# Reading an acylphosphatase interface, one side chain at a time

A phenylalanine sits in a helix of bacterial acylphosphatase, flanked by an arginine and a tyrosine, just past a short loop. That neighbourhood is the site for a 64-residue helical minibinder.

The target sequence: MVKKSIERLHATVFGRVQGVSFRFYTRDTASELDLTGWVANRYDGSVEVVAEGPRAALDRLLEFLHQGPPMARIDQVQHEYFPATGEFKHFTIE

The starting binder: NPNLSDTDVLDAYFGQLFGAIGAGDRARAIAVIKEEIGYIRDRADPKFRGFLPQLEATLAELQQ

Co-folded model of the target and the binder:
Amino acid sequence: MVKKSIERLHATVFGRVQGVSFRFYTRDTASELDLTGWVANRYDGSVEVVAEGPRAALDRLLEFLHQGPPMARIDQVQHEYFPATGEFKHFTIE
Amino acid sequence: NPNLSDTDVLDAYFGQLFGAIGAGDRARAIAVIKEEIGYIRDRADPKFRGFLPQLEATLAELQQ
């Protein structure tokens, strides 16, 4: 059994991504993957995501971020990986 | 930003709409999408009217 080898994904999604349930789809996807962290709308119209968990699960979340919910138009996804802090209990909408 | 309330409302409508579609609840999906179209036309910032062509097409498909 692999003892927690977790990382942090920090992503910003640009496009027509607010007002299309992006945050709810992201939370549901992240929760299904047992990831923790949060998703938020930014004032510049983008969506920001911070997620922690195994790299394989983070990669699946990132794959979803490139797809988006049905009404989204994804223009760009910027992302980086970092060491996890372990600070999150759940995945929340901020 | 005066549009924060509109984005929260639209997030909820789209979640309910596609949730109902995924559950096969056609009557619910039709009710939700009609409310959403009305909200966009009558109450939301006009910039959100860009959703209307796809929403109207989806409604037509649901009603077949």

Each variant makes one substitution in the parent, meaning the best design so far, and is compared with it. All structures and outcomes here are computed predictions, untested by experiment.

## 1. Aspartate 8 to tyrosine

Does the binder bind the target better with aspartate 8 changed to tyrosine?

Prediction: No, worse. The substitution trades a small acid in the binder's first helix for a large aromatic ring. Neither this variant nor the starting design can be placed reliably on the target, so contacts cannot explain the decline.

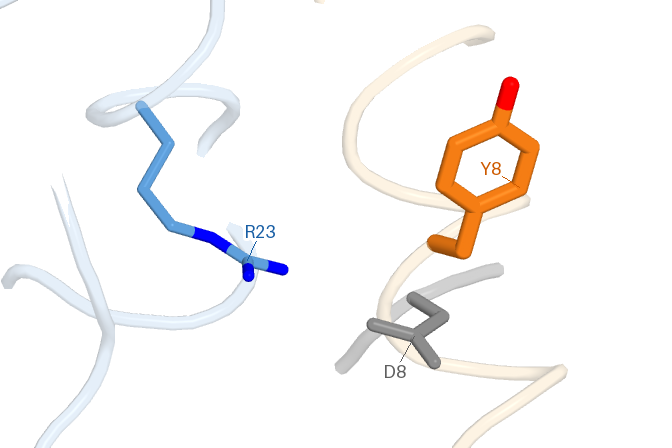
Aspartate 8 to tyrosine near target Arg23, with the old side chain gray, the new one orange and the target's residues blue. Only one of the repeated predictions is pictured each time, with dashes for its possible hydrogen bonds; only those that persist from model to model count as bonds in the text.

## 2. Phenylalanine 51 to serine

Would changing phenylalanine 51 to serine give us a better binder?

Prediction: No, a worse one. Serine strips a large nonpolar surface from the binder's third helix. That could cost packing within the binder or against the target, but both poses are too uncertain to say.

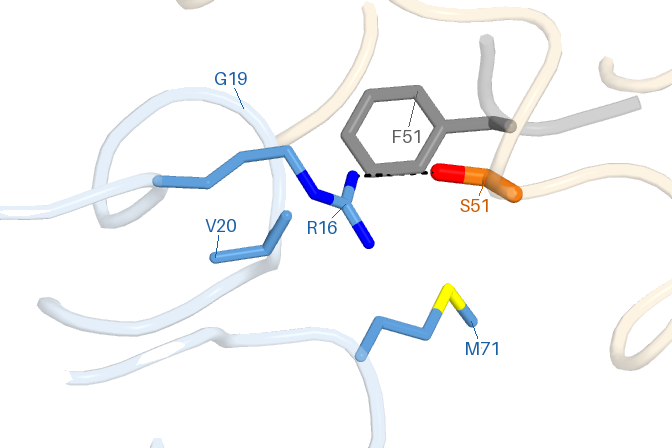
Phenylalanine 51 to serine, with target Arg16, Gly19, Val20 and Met71.

## 3. Aspartate 11 to leucine

Is the target held more firmly after changing aspartate 11 to leucine?

Prediction: No, less firmly. Leucine resembles aspartate in shape, but its side chain brings no charge or hydrogen bonding to the first helix. There is still no dependable pose to interpret, and the starting design remains the parent.

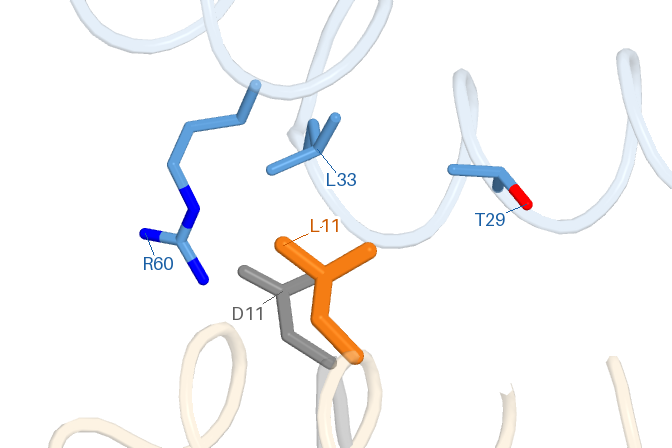
Aspartate 11 to leucine, with the old binder laid onto the new pose beside target Thr29, Leu33 and Arg60.

## 4. Glycine 15 to tyrosine

Does changing glycine 15 to tyrosine improve binding?

Prediction: Yes, by a wide margin. With glycine at this first-helix position, the binder has no clear placement, and with tyrosine it settles into one. Tyr15 lies against target Phe24, Tyr25 and Asp28, hydrogen-bonds to Arg27 and Asp28, and makes a backbone hydrogen bond to Ser21.

Tyrosine seems well matched to this mixed patch, offering a ring for the aromatic residues and a hydroxyl for the charged ones. Replacing a flexible glycine may also steady the helix. This variant becomes the parent.

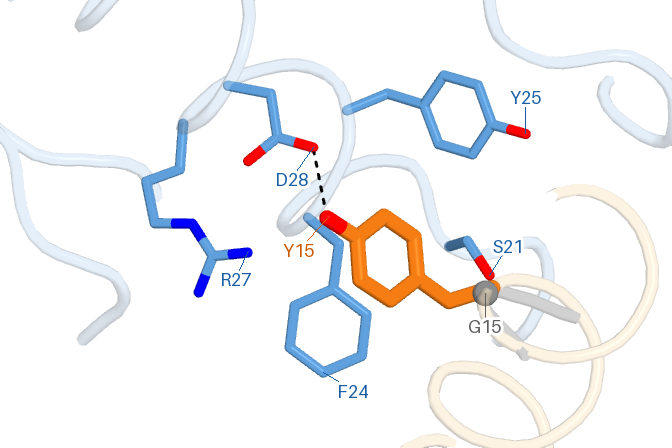
Glycine 15 to tyrosine, with target Ser21, Phe24, Tyr25, Arg27 and Asp28.

## 5. Threonine 7 to glutamate

Would we get a better binder by changing threonine 7 to glutamate?

Prediction: No, an equivalent one. Thr7, early in the first helix, rests against Gln18 and Gly19 of the target loop, and glutamate does the same. The contact appears to tolerate the added length and charge. The parent keeps Thr7.

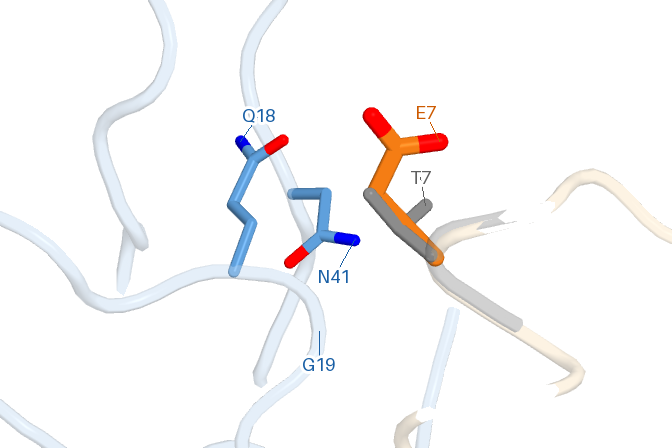
Threonine 7 to glutamate, with target Gln18, Gly19 and Asn41.

## 6. Aspartate 8 to tyrosine

With binder Tyr15 in place, does changing aspartate 8 to tyrosine leave the target more firmly bound?

Prediction: No, far less firmly. This time there are contacts to compare. Binder Asp8 forms a salt bridge with target Arg23, whereas tyrosine only grazes that arginine. Losing the charge pair is the likely cost, and the larger ring offers little in return.

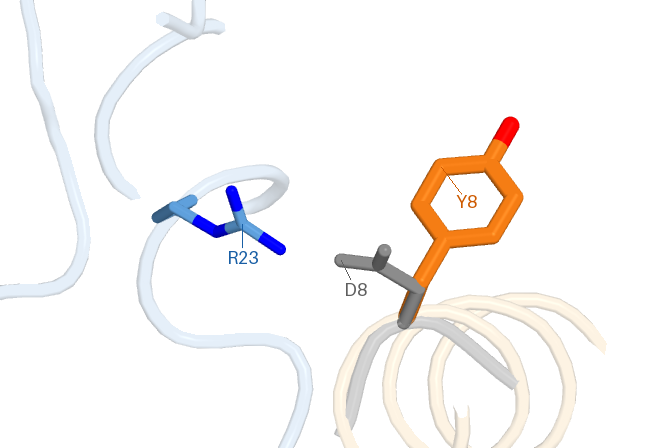
Aspartate 8 to tyrosine, beside target Arg23.

## 7. Phenylalanine 18 to proline

Is binding better with phenylalanine 18 changed to proline?

Prediction: No, far worse. In the parent, Phe18 reaches from the first helix to Pro70 and Met71, a nonpolar pair in another target loop. The proline variant has no reliable pose. Proline removes the aromatic ring and lacks the backbone NH that a helix uses for hydrogen bonding, so both packing and helix shape may suffer.

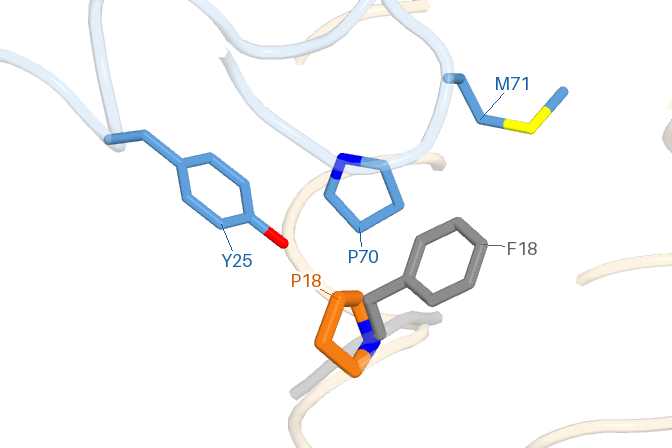
Phenylalanine 18 to proline, with target Tyr25, Pro70 and Met71.

## 8. Tyrosine 15 to asparagine

Would changing tyrosine 15 to asparagine make a better binder?

Prediction: No, a much worse one. Binder Tyr15 engages target Ser21, Phe24, Tyr25, Arg27 and Asp28, and with asparagine the binder's placement becomes uncertain. Asparagine can form hydrogen bonds, but like glycine it lacks tyrosine's reach and broad aromatic face, which are probably what this position needs.

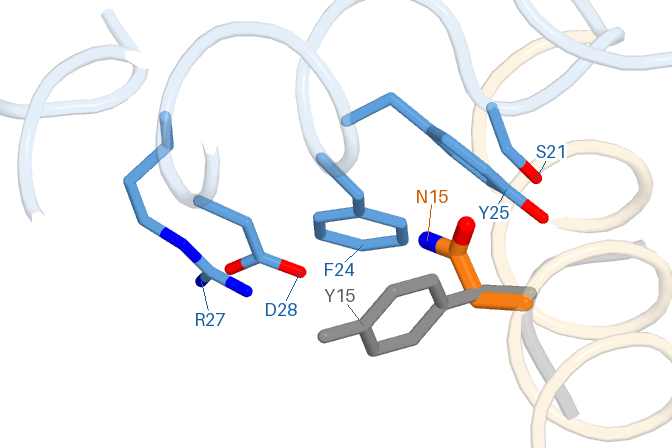
Tyrosine 15 to asparagine, laid onto the parent's pose with target Ser21, Phe24, Tyr25, Arg27 and Asp28.

## 9. Aspartate 11 to tyrosine

Does the binder grip more firmly with aspartate 11 changed to tyrosine?

Prediction: No, much less firmly. Binder Asp11 sits where the target loop runs into a helix. It hydrogen-bonds to the backbone of target Gly19, Val20 and Ser21 and forms a salt bridge with Arg23. It also nestles against Gly19, Ser21 and Phe24, and its own backbone hydrogen-bonds to Ser21.

With tyrosine, no trustworthy pose emerges. A compact carboxylate suits a cluster of backbone NH groups beside a positive charge, and a bulky neutral ring probably cannot stand in for it.

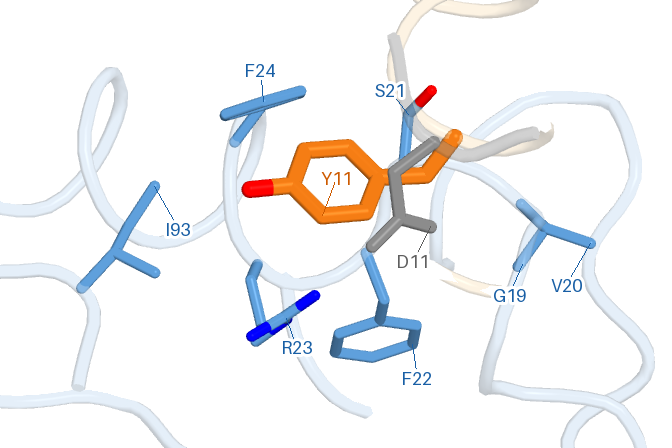
Aspartate 11 to tyrosine, laid onto the parent's pose with target Gly19 through Phe24 and Ile93.

## 10. Isoleucine 33 to alanine

Does the binder bind better with isoleucine 33 changed to alanine?

Prediction: Yes, better. Position 33 lies in the binder's second helix, and neither residue makes lasting contact with the target, so the interface does not explain the gain. Alanine favors helices and might let the binder's own helices settle differently, though that is conjecture. Ala33 joins Tyr15 in the new parent.

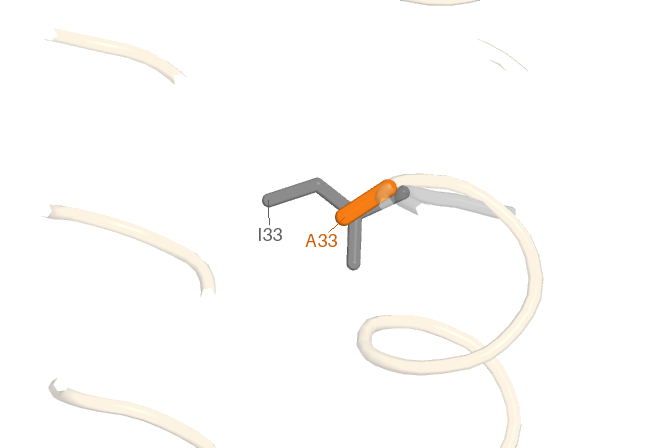
Isoleucine 33 to alanine, with no target residue close enough to be drawn.

## 11. Glycine 50 to glutamate

Would changing glycine 50 to glutamate give us a better binder than the parent?

Prediction: No, a comparable one. Gly50, in the binder's third helix, only brushes target Arg16. Glutamate lies against that arginine, but the opposite charges form no salt bridge in the model. The extra contact brings no clear benefit, and Gly50 stays.

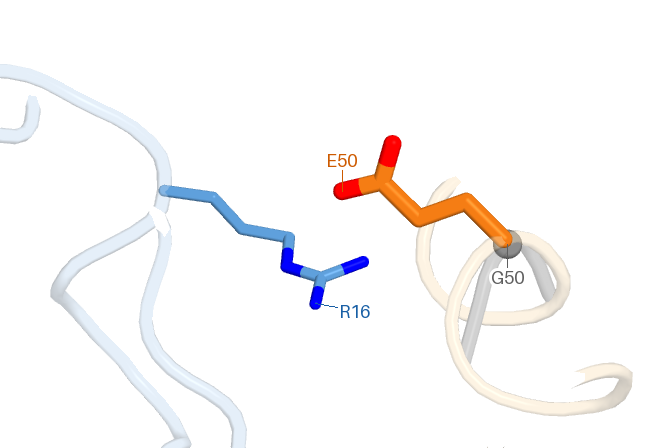
Glycine 50 to glutamate, beside target Arg16.

## 12. Phenylalanine 14 to asparagine

Is the target bound more firmly after changing phenylalanine 14 to asparagine?

Prediction: No, about as firmly. Phe14, in the first helix, presses against target Val20 and Met71. Asparagine gives up that packing and hydrogen-bonds to the backbone of target Gly19.

Elsewhere, binder Phe51 gains contact with target Gly19 and binder Leu55 with target Met71, while binder Thr7 loses its contact with Gly19. These gains and losses may roughly cancel. The parent keeps Phe14.

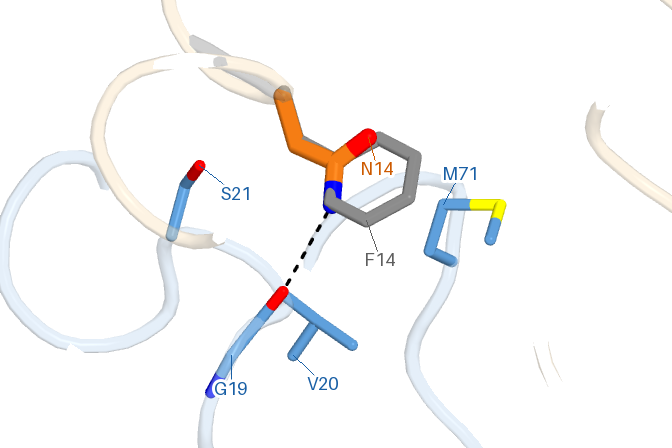
Phenylalanine 14 to asparagine, with target Gly19, Val20, Ser21 and Met71.

## 13. Aspartate 11 to glycine

Does changing aspartate 11 to glycine improve binding?

Prediction: No, binding is far worse. Glycine removes the side chain that ties the binder to the target's loop backbone and Arg23, and the pose is no longer well defined. Since the smallest residue fares badly here, as tyrosine does, crowding alone is unlikely to explain this position's sensitivity.

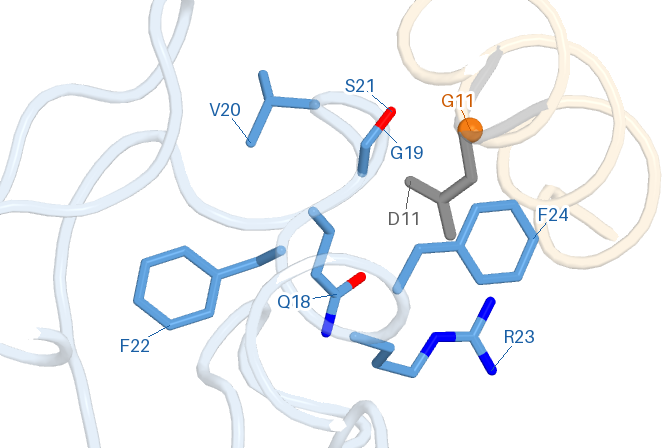
Aspartate 11 to glycine, laid onto the parent's pose with target Gln18 through Phe24.

## 14. Phenylalanine 14 to tryptophan

Would we get a better binder by changing phenylalanine 14 to tryptophan?

Prediction: No, a far worse one. Tryptophan keeps phenylalanine's contacts with target Val20 and Met71 and adds a hydrogen bond to the Gly19 backbone, so the contacts do not account for the drop. Because the smaller asparagine is tolerated, one plausible reading is that the double ring is too bulky to fit without strain.

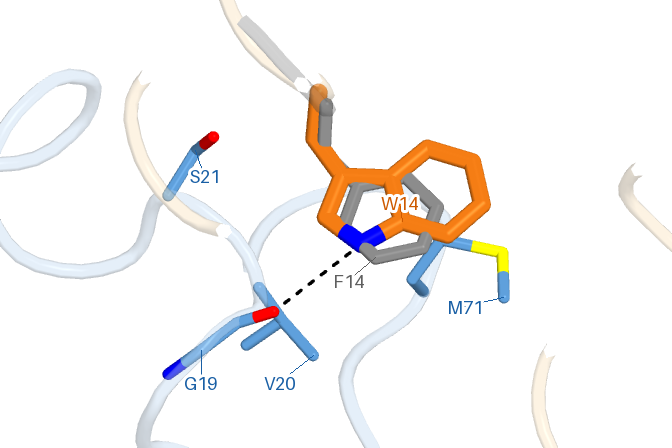
Phenylalanine 14 to tryptophan, with target Gly19, Val20, Ser21 and Met71.

## 15. Glutamine 54 to glutamate

Does changing glutamine 54 to glutamate leave the target more firmly held?

Prediction: No, less firmly. Gln54, in the binder's third helix, leans on target Met71. Glutamate preserves that contact and adds a salt bridge with target Arg16, which on paper looks helpful. Perhaps shielding a charge from water beside the nonpolar methionine costs more than the bridge repays, but the contacts alone do not settle it.

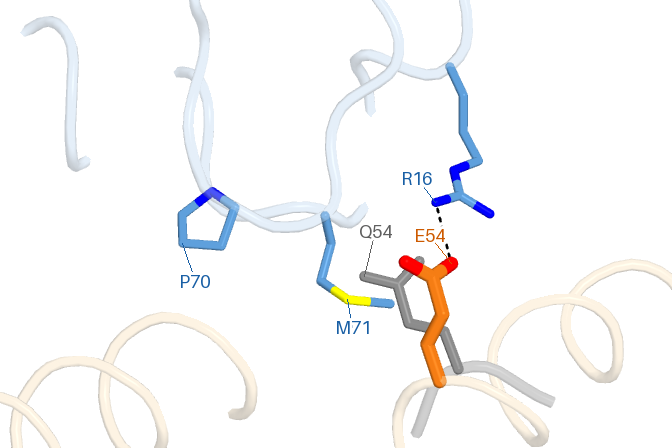
Glutamine 54 to glutamate, with target Arg16, Pro70 and Met71.

## 16. Phenylalanine 18 to leucine

Is binding better with phenylalanine 18 changed to leucine?

Prediction: No, much worse. Binder Phe18 covers target Pro70 and Met71, while leucine keeps Pro70, picks up Tyr25 and loses Met71. Leucine is nonpolar and comfortable in a helix, so its poor showing alongside proline's suggests that the size and flat shape of the phenyl ring matter.

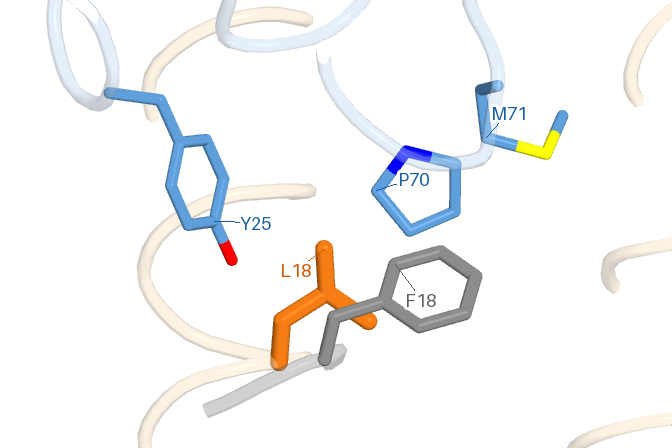
Phenylalanine 18 to leucine, with target Tyr25, Pro70 and Met71.

## 17. Aspartate 11 to serine

Would changing aspartate 11 to serine make a better binder?

Prediction: No, a much poorer one. Serine is small and polar, yet the variant finds no convincing placement. A neutral hydroxyl apparently cannot reproduce aspartate's hold on the target loop and Arg23. Leucine, tyrosine, glycine and serine differ widely, and the missing carboxylate is the simplest explanation that fits them all.

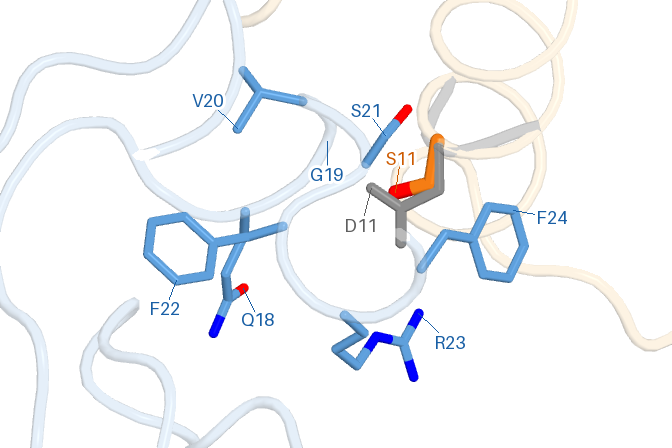
Aspartate 11 to serine, laid onto the parent's pose with target Gln18 through Phe24.

## 18. Alanine 12 to isoleucine

Does the binder hold the target more firmly with alanine 12 changed to isoleucine?

Prediction: Yes, more firmly. Ala12, in the first helix, hardly reaches target Phe24, whereas isoleucine sits against it. Covering more of that ring with a larger nonpolar side chain probably explains the gain, which comes even though binder Phe14 loses contact with target Val20. Ile12 is carried into the new parent.

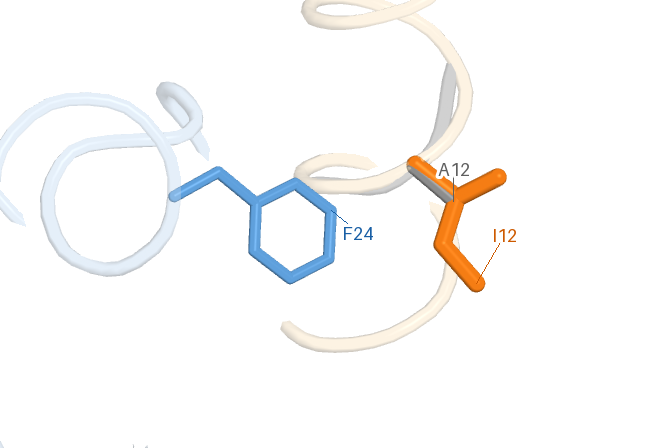
Alanine 12 to isoleucine, beside target Phe24.

## 19. Glycine 50 to glutamate

With binder Ile12 in place, does changing glycine 50 to glutamate improve binding?

Prediction: No, it is about the same. Glutamate again turns a glancing contact with target Arg16 into a fuller one. The matching outcome in two parents suggests that this contact adds little, and Gly50 stays.

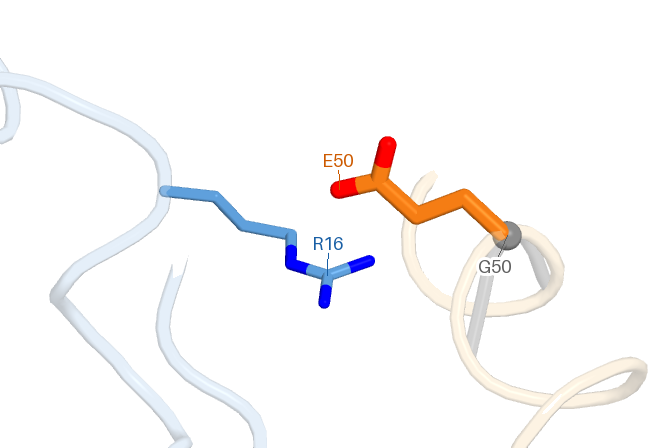
Glycine 50 to glutamate, with target Arg16.

## The resulting design

The best design overall is variant 18, which combines glycine 15 to tyrosine, isoleucine 33 to alanine and alanine 12 to isoleucine. It is predicted to bind far better than the start, and its interface is modelled with confidence.

Its sequence: NPNLSDTDVLDIYFYQLFGAIGAGDRARAIAVAKEEIGYIRDRADPKFRGFLPQLEATLAELQQ

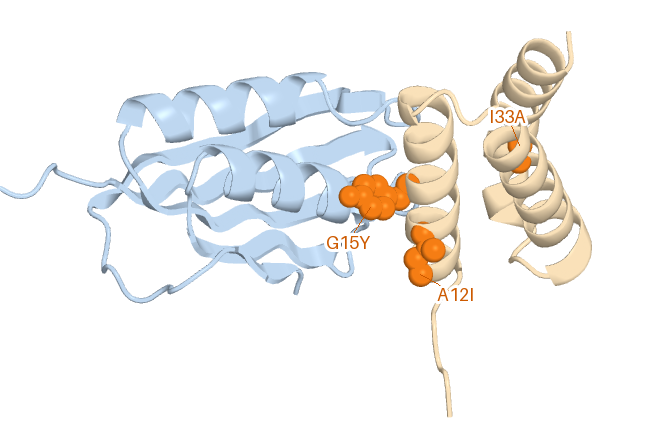
The whole final complex, with the target pale blue, the binder pale orange and the side chains that differ from the start as orange spheres.

## What this target wants from a binder

The predictions favor an interface carried by the binder's first helix. At its centre are Asp11, whose carboxylate meets the backbone of target Gly19 through Ser21 and the charge of Arg23, and Tyr15, which joins aromatic packing against target Phe24 and Tyr25 with hydrogen bonds to Arg27 and Asp28.

Around them, the models prefer an acid at binder position 8 for target Arg23, a nonpolar side chain such as isoleucine at 12 for target Phe24, and phenylalanine at 18 for target Pro70 and Met71. The third helix lends support, with binder Phe51 against target Arg16 and Val20, and the neutral binder Gln54 against target Met71. Away from the interface, alanine is favored over isoleucine at binder position 33, for reasons that remain unclear.

Binder positions 7 and 50 accept glutamate, and 14 accepts asparagine, all without predicted gain. The predictions argue against replacing binder Asp8 or Asp11, removing the aromatic rings at 15, 18 or 51, enlarging 14 to tryptophan, or putting glutamate at 54. Those last two substitutions each add a polar bond to the target and still weaken predicted binding, so a new contact is not enough reason to keep a change.